Q: The target is a CheW-like domain-containing protein from Scleroderma citrinum Foug A.

Target sequence: MLPYAFEAPIFSAIFPKDDHVVTVNGRGQLIVIKRIPDIMPPIFRFQGIGPIGIERFEISIVIDGKRLNVIARGDEVVAIPGLPPQPFHIPYHKERKAYSIEEPSFRPISLWGVKHGEIFIETNPGVIFPPEQLFRLGGHEN

Starting binder: MSEAEEEIEELIREFRALLKELREEARRNGSSPGFRAYVRNKISQFYFRLSELLDRQEEEERRQ

A: All structures and binding effects here are computational predictions, not experimental measurements.

Q: The first trial changes binder Arg40 to Tyr, Tyr47 to Trp and Glu52 to Asp. Predicted gain, loss or no change?

A: Loss, so the starting design remains the parent, the design on which each trial builds. In it, Arg40 forms a salt bridge with target Glu7, Tyr47 nestles among target Val21, Ile33, Ile39 and Pro42, and Glu52 touches target Gly26. The variant has no reliable pose, and blame cannot be assigned.

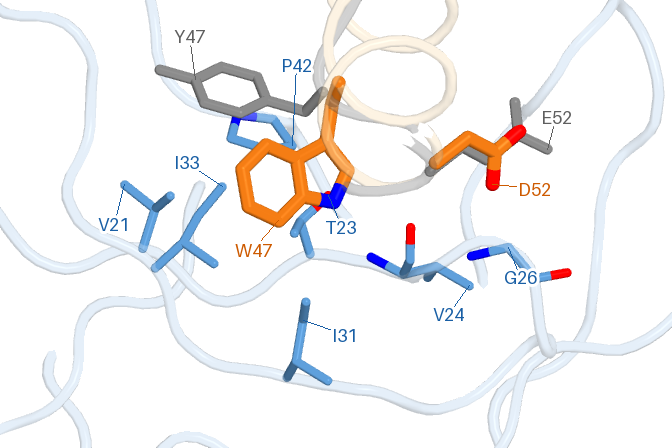
Tyr47 to Trp and Glu52 to Asp overlaid on the parent's pose, with old side chains gray, new ones orange and target residues, including Gly26, Ile33 and Pro42, blue. Only one of the repeated predictions is pictured each time, with dashes for its possible hydrogen bonds; the text goes by what most predictions agree on, which may be fewer bonds.

Q: With only Arg40 to Tyr and Tyr47 to Trp, is the binder predicted to be stronger or weaker?

A: Weaker, again without a dependable pose. Asp52 is therefore not needed for the loss. Giving up the salt bridge or enlarging the ring could each contribute.

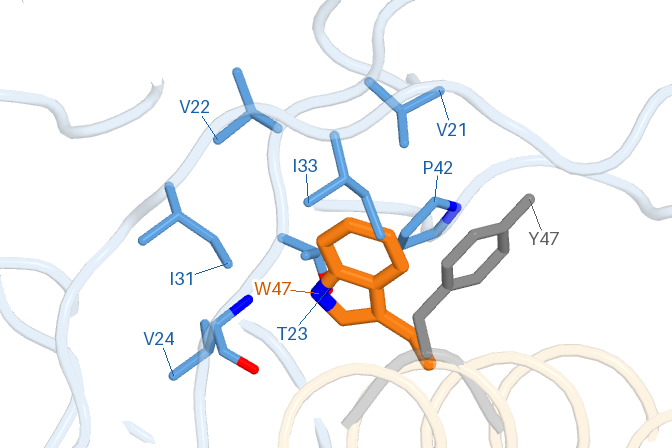
Tyr47 to Trp overlaid on the parent's pose, near target Val21, Ile33 and Pro42.

Q: Is the target expected to be bound less tightly after Ile43 to Val?

A: Yes, less tightly. Binder Ile43 rests against target Met40. Valine is one carbon shorter and may cover it less well, though the variant's placement is too uncertain to tell.

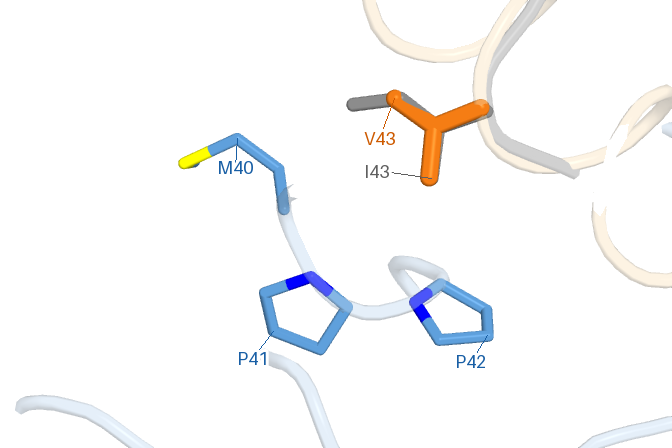
Ile43 to Val overlaid on the parent's pose, beside target Met40, Pro41 and Pro42.

Q: Are Leu19 to Thr, Arg40 to Tyr and Tyr47 to Trp together predicted to be favourable or unfavourable?

A: Neither; they look neutral, and the parent stays. Thr19 loses leucine's contact with target Ile39, while Tyr40 lies against target Glu7 without a salt bridge. Trp47 fills the same pocket but hydrogen-bonds to the backbone of target Met40 instead of Ile36. The contacts do not explain why adding Thr19 offsets the earlier loss.

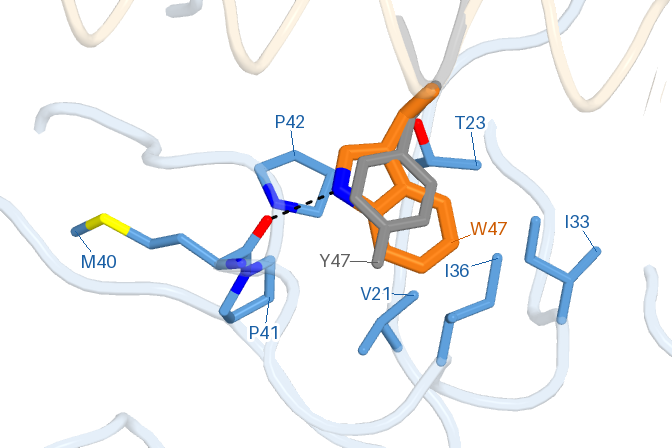
Tyr47 to Trp among target Val21, Ile33, Ile36 and Met40.

Q: Does Ile12 to Phe bring a predicted gain, loss or no change?

A: A loss. Binder Ile12, on the first helix, only grazes target Ile36. A bulky ring might crowd that spot, but no trustworthy pose emerges to show it.

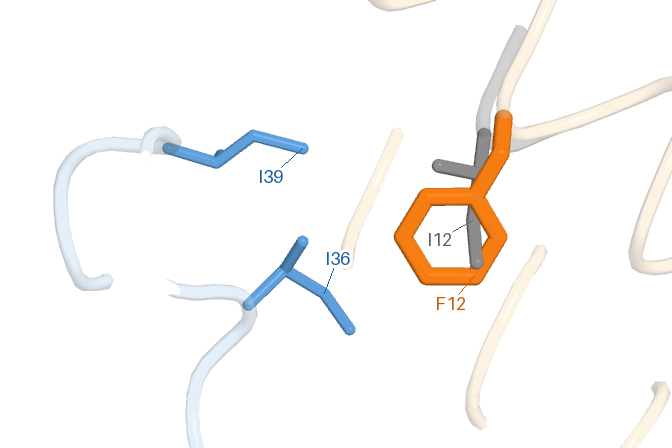
Ile12 to Phe overlaid on the parent's pose, near target Ile36 and Ile39.

Q: Would Arg16 to His, Leu50 to Arg and Glu52 to Ser make a stronger or weaker binder in the model?

A: Weaker, with an uncertain pose. Histidine is a poor replacement in Arg16's salt bridge with target Asp38, and arginine brings charge where Leu50 meets hydrophobic target Ile36. Either could matter, as could shortening Glu52 beside target Gly26.

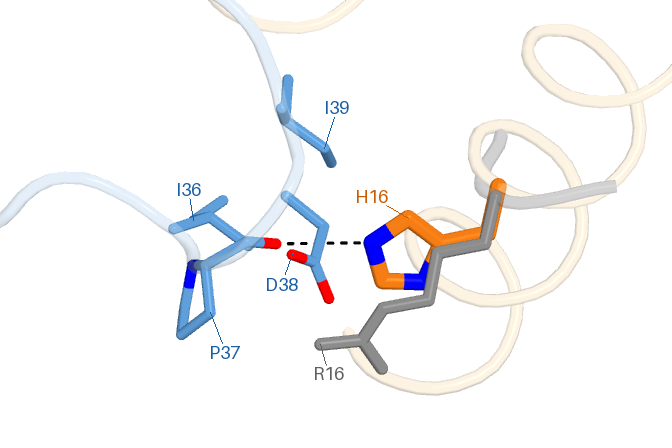
Arg16 to His near target Pro37, Asp38 and Ile39.

Q: Does Arg23 to Gly loosen predicted binding?

A: It does, and the pose becomes unreliable. Binder Arg23 has no lasting target contact, so the cause may be indirect: glycine's flexibility tends to destabilize helices.

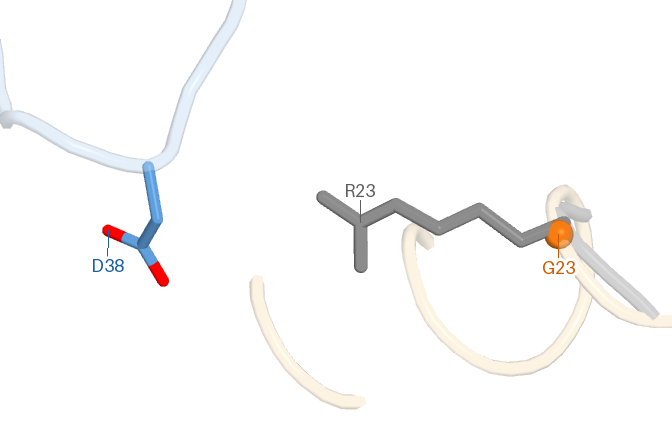
Arg23 to Gly overlaid on the parent's pose, with target Asp38.

Q: Do Asn41 to Ser and Ser51 to Ala look favourable or unfavourable in the prediction?

A: Favourable, and this becomes the parent. Ser41 still brushes target Val62 and Gly65. Ala51 keeps its contact with target Asn25 but gives up a hydrogen bond to the target's Val24 backbone, and binder Ser44 loses one to target Val62. Smaller side chains may seat the second helix better, though neither substitution can be credited alone.

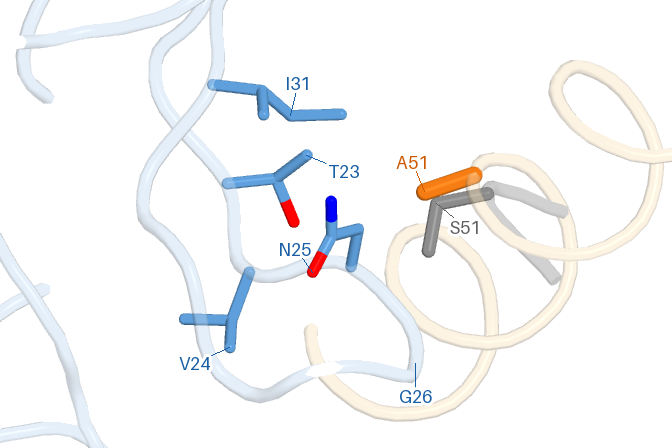
Ser51 to Ala beside target Val24, Asn25 and Gly26.

Q: Predicted gain, loss or no change from Phe46 to Leu with Phe48 to Met?

A: Essentially no change, so neither is kept. Leu46 loses the ring's contacts with target Ile36 and Ile39, and Met48 retains target Ile63 but not Val24. New hydrogen bonds from binder Ser41 and Ser44 to the target backbone may compensate.

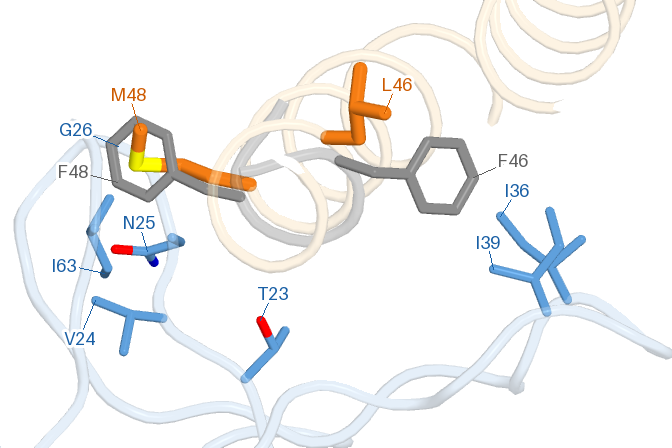
Phe48 to Met and Phe46 to Leu, with target Val24, Ile36, Ile39 and Ile63.

Q: Would Ser44 to Ala give a stronger or weaker predicted binder?

A: Stronger, and it is carried forward. Both side chains sit against target Ile61. The parent's serine has already lost its hydrogen bond to the target, so alanine probably removes an unsatisfied hydroxyl from a greasy spot while also favouring the helix.

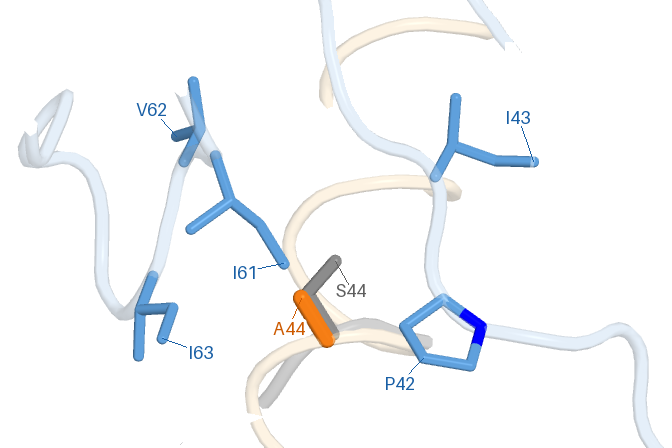
Ser44 to Ala beside target Ile61, Val62 and Ile63.

Q: Is binding expected to be less tight after Leu22 to Phe, Arg40 to Tyr and Glu52 to Asp?

A: No, tighter, and all three join the parent. Tyr40 trades the salt bridge with target Glu7 for packing across target Met40 and Ile43. Neither Phe22 nor Asp52 steadily touches the target here. The hydrophobic cover is a plausible cause, but it is not isolated, and Tyr40 also appears in earlier variants that fare worse.

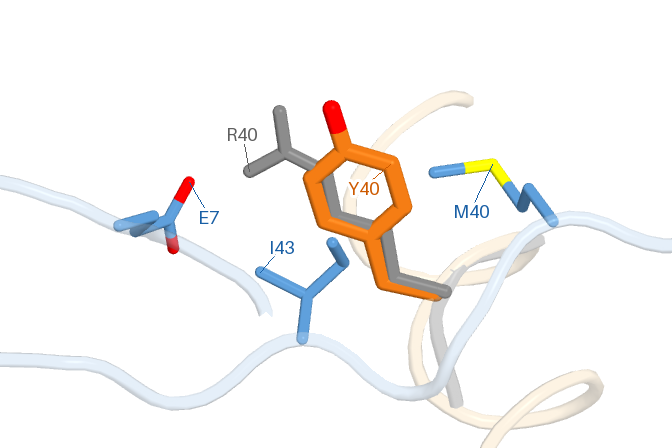
Arg40 to Tyr with target Glu7, Met40 and Ile43.

Q: Is Phe48 to Val computed to be favourable or unfavourable?

A: Favourable, giving a new parent. Valine keeps target Val24, Asn25 and Ile63, dropping Gly26. Meanwhile binder Ala44 reaches target Ile63, Tyr47 reaches target Thr23, and Ser41 hydrogen-bonds to the target's Asp64 backbone. This suggests that the smaller side chain lets the helix settle closer.

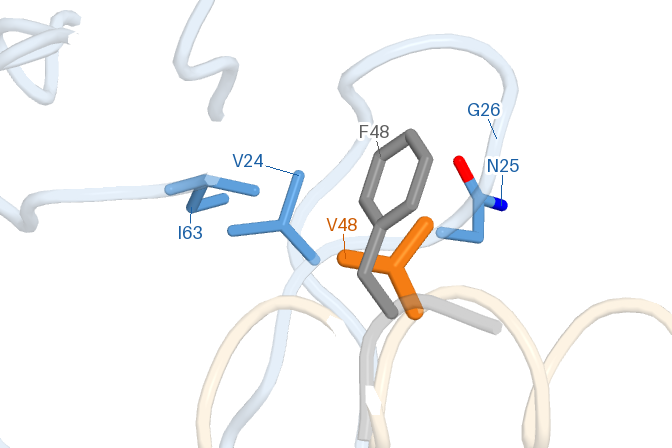
Phe48 to Val against target Val24, Asn25 and Ile63.

Q: What is predicted for Ile12 to Val, Gln45 to Leu and Tyr47 to Phe: gain, loss or no change?

A: A large loss. The binder adopts a different pose, with Leu45 against target His89, Pro104 and Phe106 rather than Asp64. Val12 and Phe47 make no steady contact. Phenylalanine lacks the hydroxyl for hydrogen bonds to the target's Ile36 and Ile39 backbone, which may matter, although the added hydrophobic leucine could also favour another site.

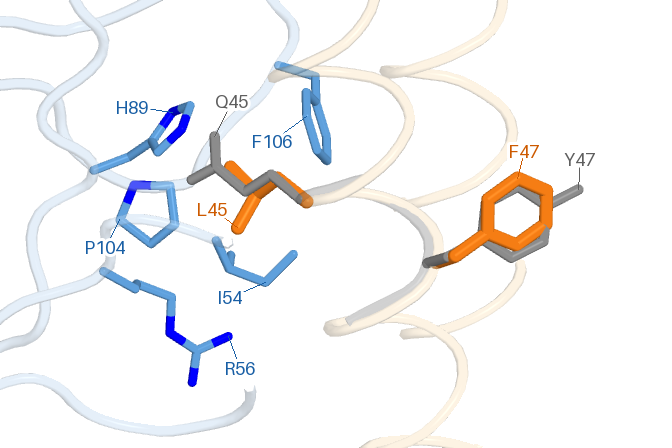
Tyr47 to Phe and Gln45 to Leu, with the old binder overlaid on the new pose near target His89, Pro104 and Phe106.

Q: Would Arg16 to Lys, Ile43 to Met and Phe46 to Leu strengthen or weaken modelled binding?

A: Weaken it greatly. Lys16 fails to keep the salt bridge with target Asp38, and Leu46 leaves target Ile36 and Ile39, while Met43 still meets target Met40. Binder Tyr47 also loses part of its hold. Leu46 appears in an earlier neutral trial, so it may not explain this alone.

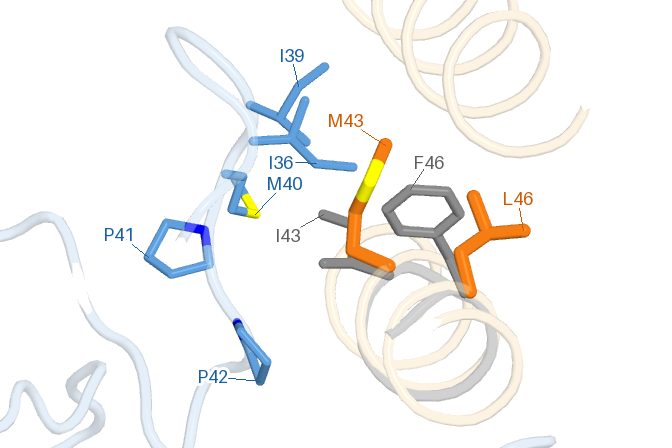
Ile43 to Met and Phe46 to Leu, with target Ile36, Ile39 and Met40.

Q: Will predicted binding be less tight after Gln45 to Gly?

A: No, tighter, and this becomes the parent. Binder Gln45 lies against target Asp64, whereas glycine scarcely touches it. That aspartate now forms salt bridges with binder Lys42 and Arg49, and a backbone-to-backbone hydrogen bond with binder Ser41. Making room for the target's loop apparently outweighs glycine's usual cost in a helix.

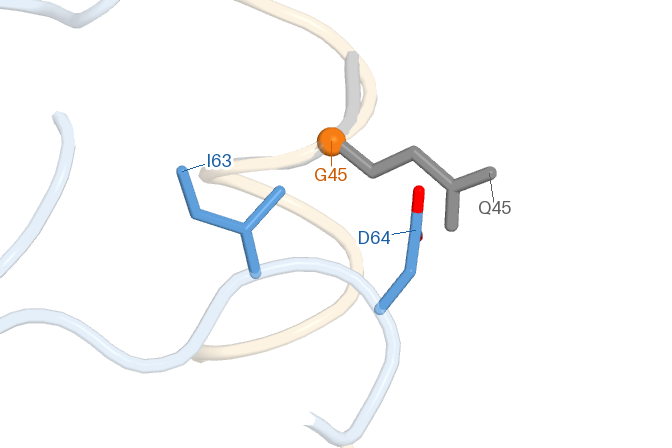
Gln45 to Gly beside target Ile63 and Asp64.

Q: Is Leu19 to Thr by itself predicted to be favourable or unfavourable?

A: Unfavourable, so leucine stays. Thr19 still touches target Ile39 and adds a hydrogen bond to the target's Met40 backbone, but binder Arg16 and Lys42 lose their salt bridges. Given the earlier neutral combination, threonine's effect seems to depend on its surroundings.

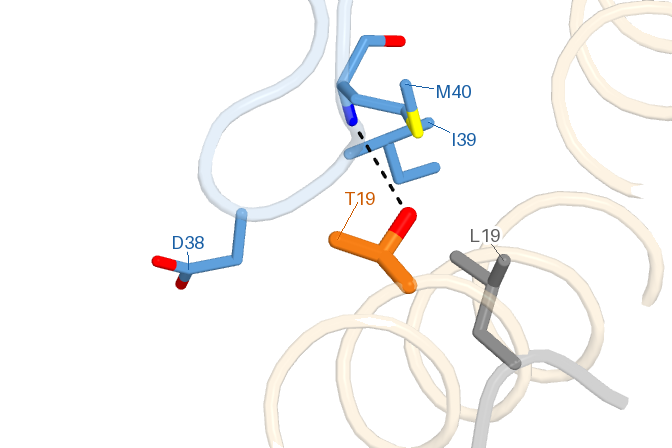
Leu19 to Thr near target Asp38, Ile39 and Met40.

Q: Predicted gain, loss or no change from Ile12 to Lys, Tyr47 to Trp and Glu61 to Arg?

A: Loss. Lys12 puts a charged side chain against target Ile36, and position 61 makes no steady contact either way. Trp47 swaps tyrosine's hydrogen bonds for one to the target's Met40 backbone, and binder Lys42 loses its salt bridge. No single cause stands out.

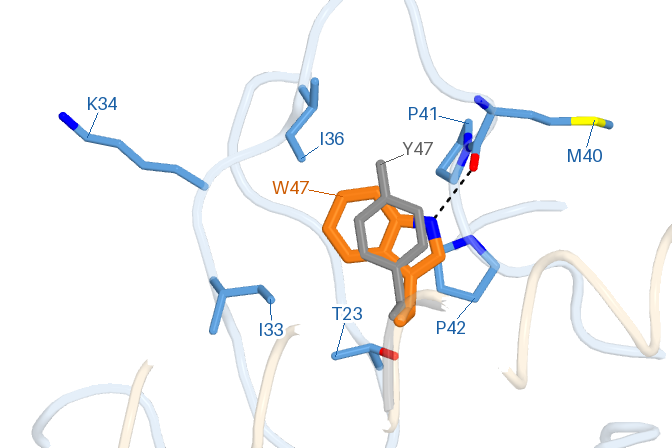
Tyr47 to Trp among target Ile33, Ile36, Met40 and Pro42.

Q: Is a stronger or weaker binder expected from Phe15 to Met?

A: Neither; it is comparable, and the parent stands. Methionine covers target Ile39 as phenylalanine does, suggesting that a ring is optional here. Binder Lys42 loses its salt bridge without an evident cost.

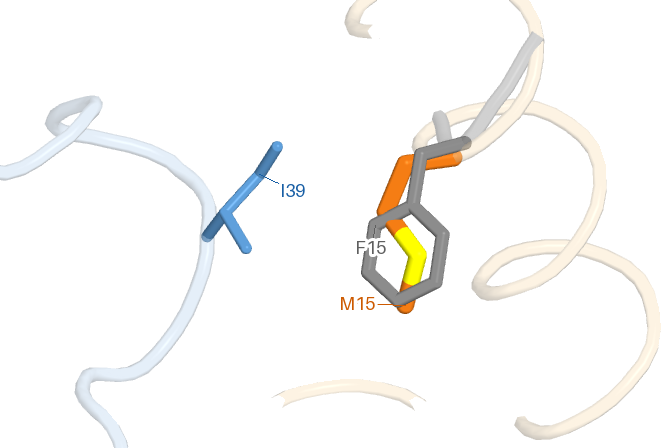
Phe15 to Met against target Ile39.

Q: Does the model have the target bound less tightly after Tyr47 to Asp?

A: Yes, far less tightly, with no credible pose. Aspartate removes the ring's packing, probably cannot reach the same backbone partners, and would bury a charge in a largely hydrophobic pocket.

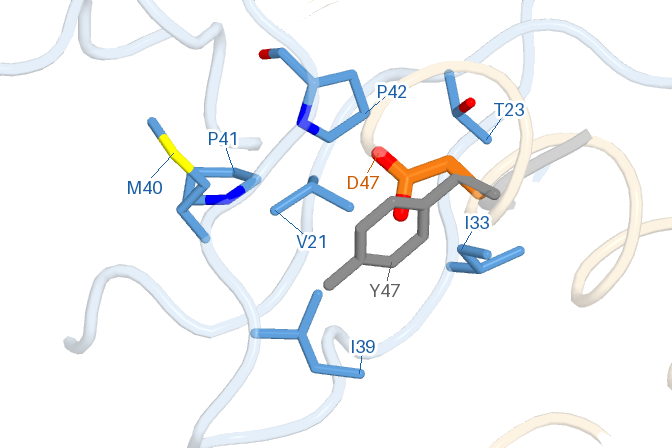
Tyr47 to Asp overlaid on the parent's pose, among target Val21, Ile33, Ile39 and Pro42.

Q: Which design comes out best overall?

A: The parent made by Gln45 to Gly, which is predicted to bind far better than the start, with a confidently modelled interface. It also carries Phe22, Tyr40, Ser41, Ala44, Val48, Ala51 and Asp52.

Final binder: MSEAEEEIEELIREFRALLKEFREEARRNGSSPGFRAYVYSKIAGFYVRLADLLDRQEEEERRQ

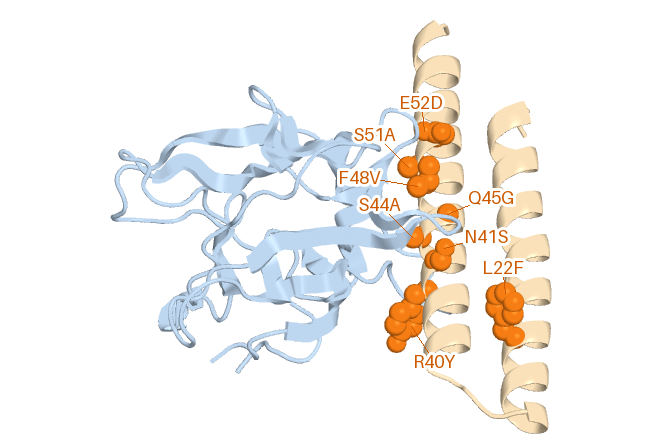
The final complex, with the target pale blue, the binder pale orange and side chains that differ from the start as orange spheres.

Q: What does this target want from a binder?

A: The predictions favour a second helix anchored by Tyr47, combining a ring for the pocket around target Ile33 and Pro42 with a hydroxyl for the target backbone. Around it, binder Tyr40 and Ile43 cover target Met40, while Ile12, Phe15, Leu19, Phe46 and Leu50 form a hydrophobic surface for target Ile36 and Ile39.

Facing target residues 61 to 65, they favour small side chains: Ser41, Ala44, Gly45 and Val48. Positive charges sit beside the packed area, with binder Arg16 meeting target Asp38, and Lys42 and Arg49 meeting target Asp64.

They argue against charge at binder position 47, valine at 43, phenylalanine at 12 and glycine at 23. An extra hydrogen bond is no assurance of better predicted binding, and glycine helps only where it appears to make useful room.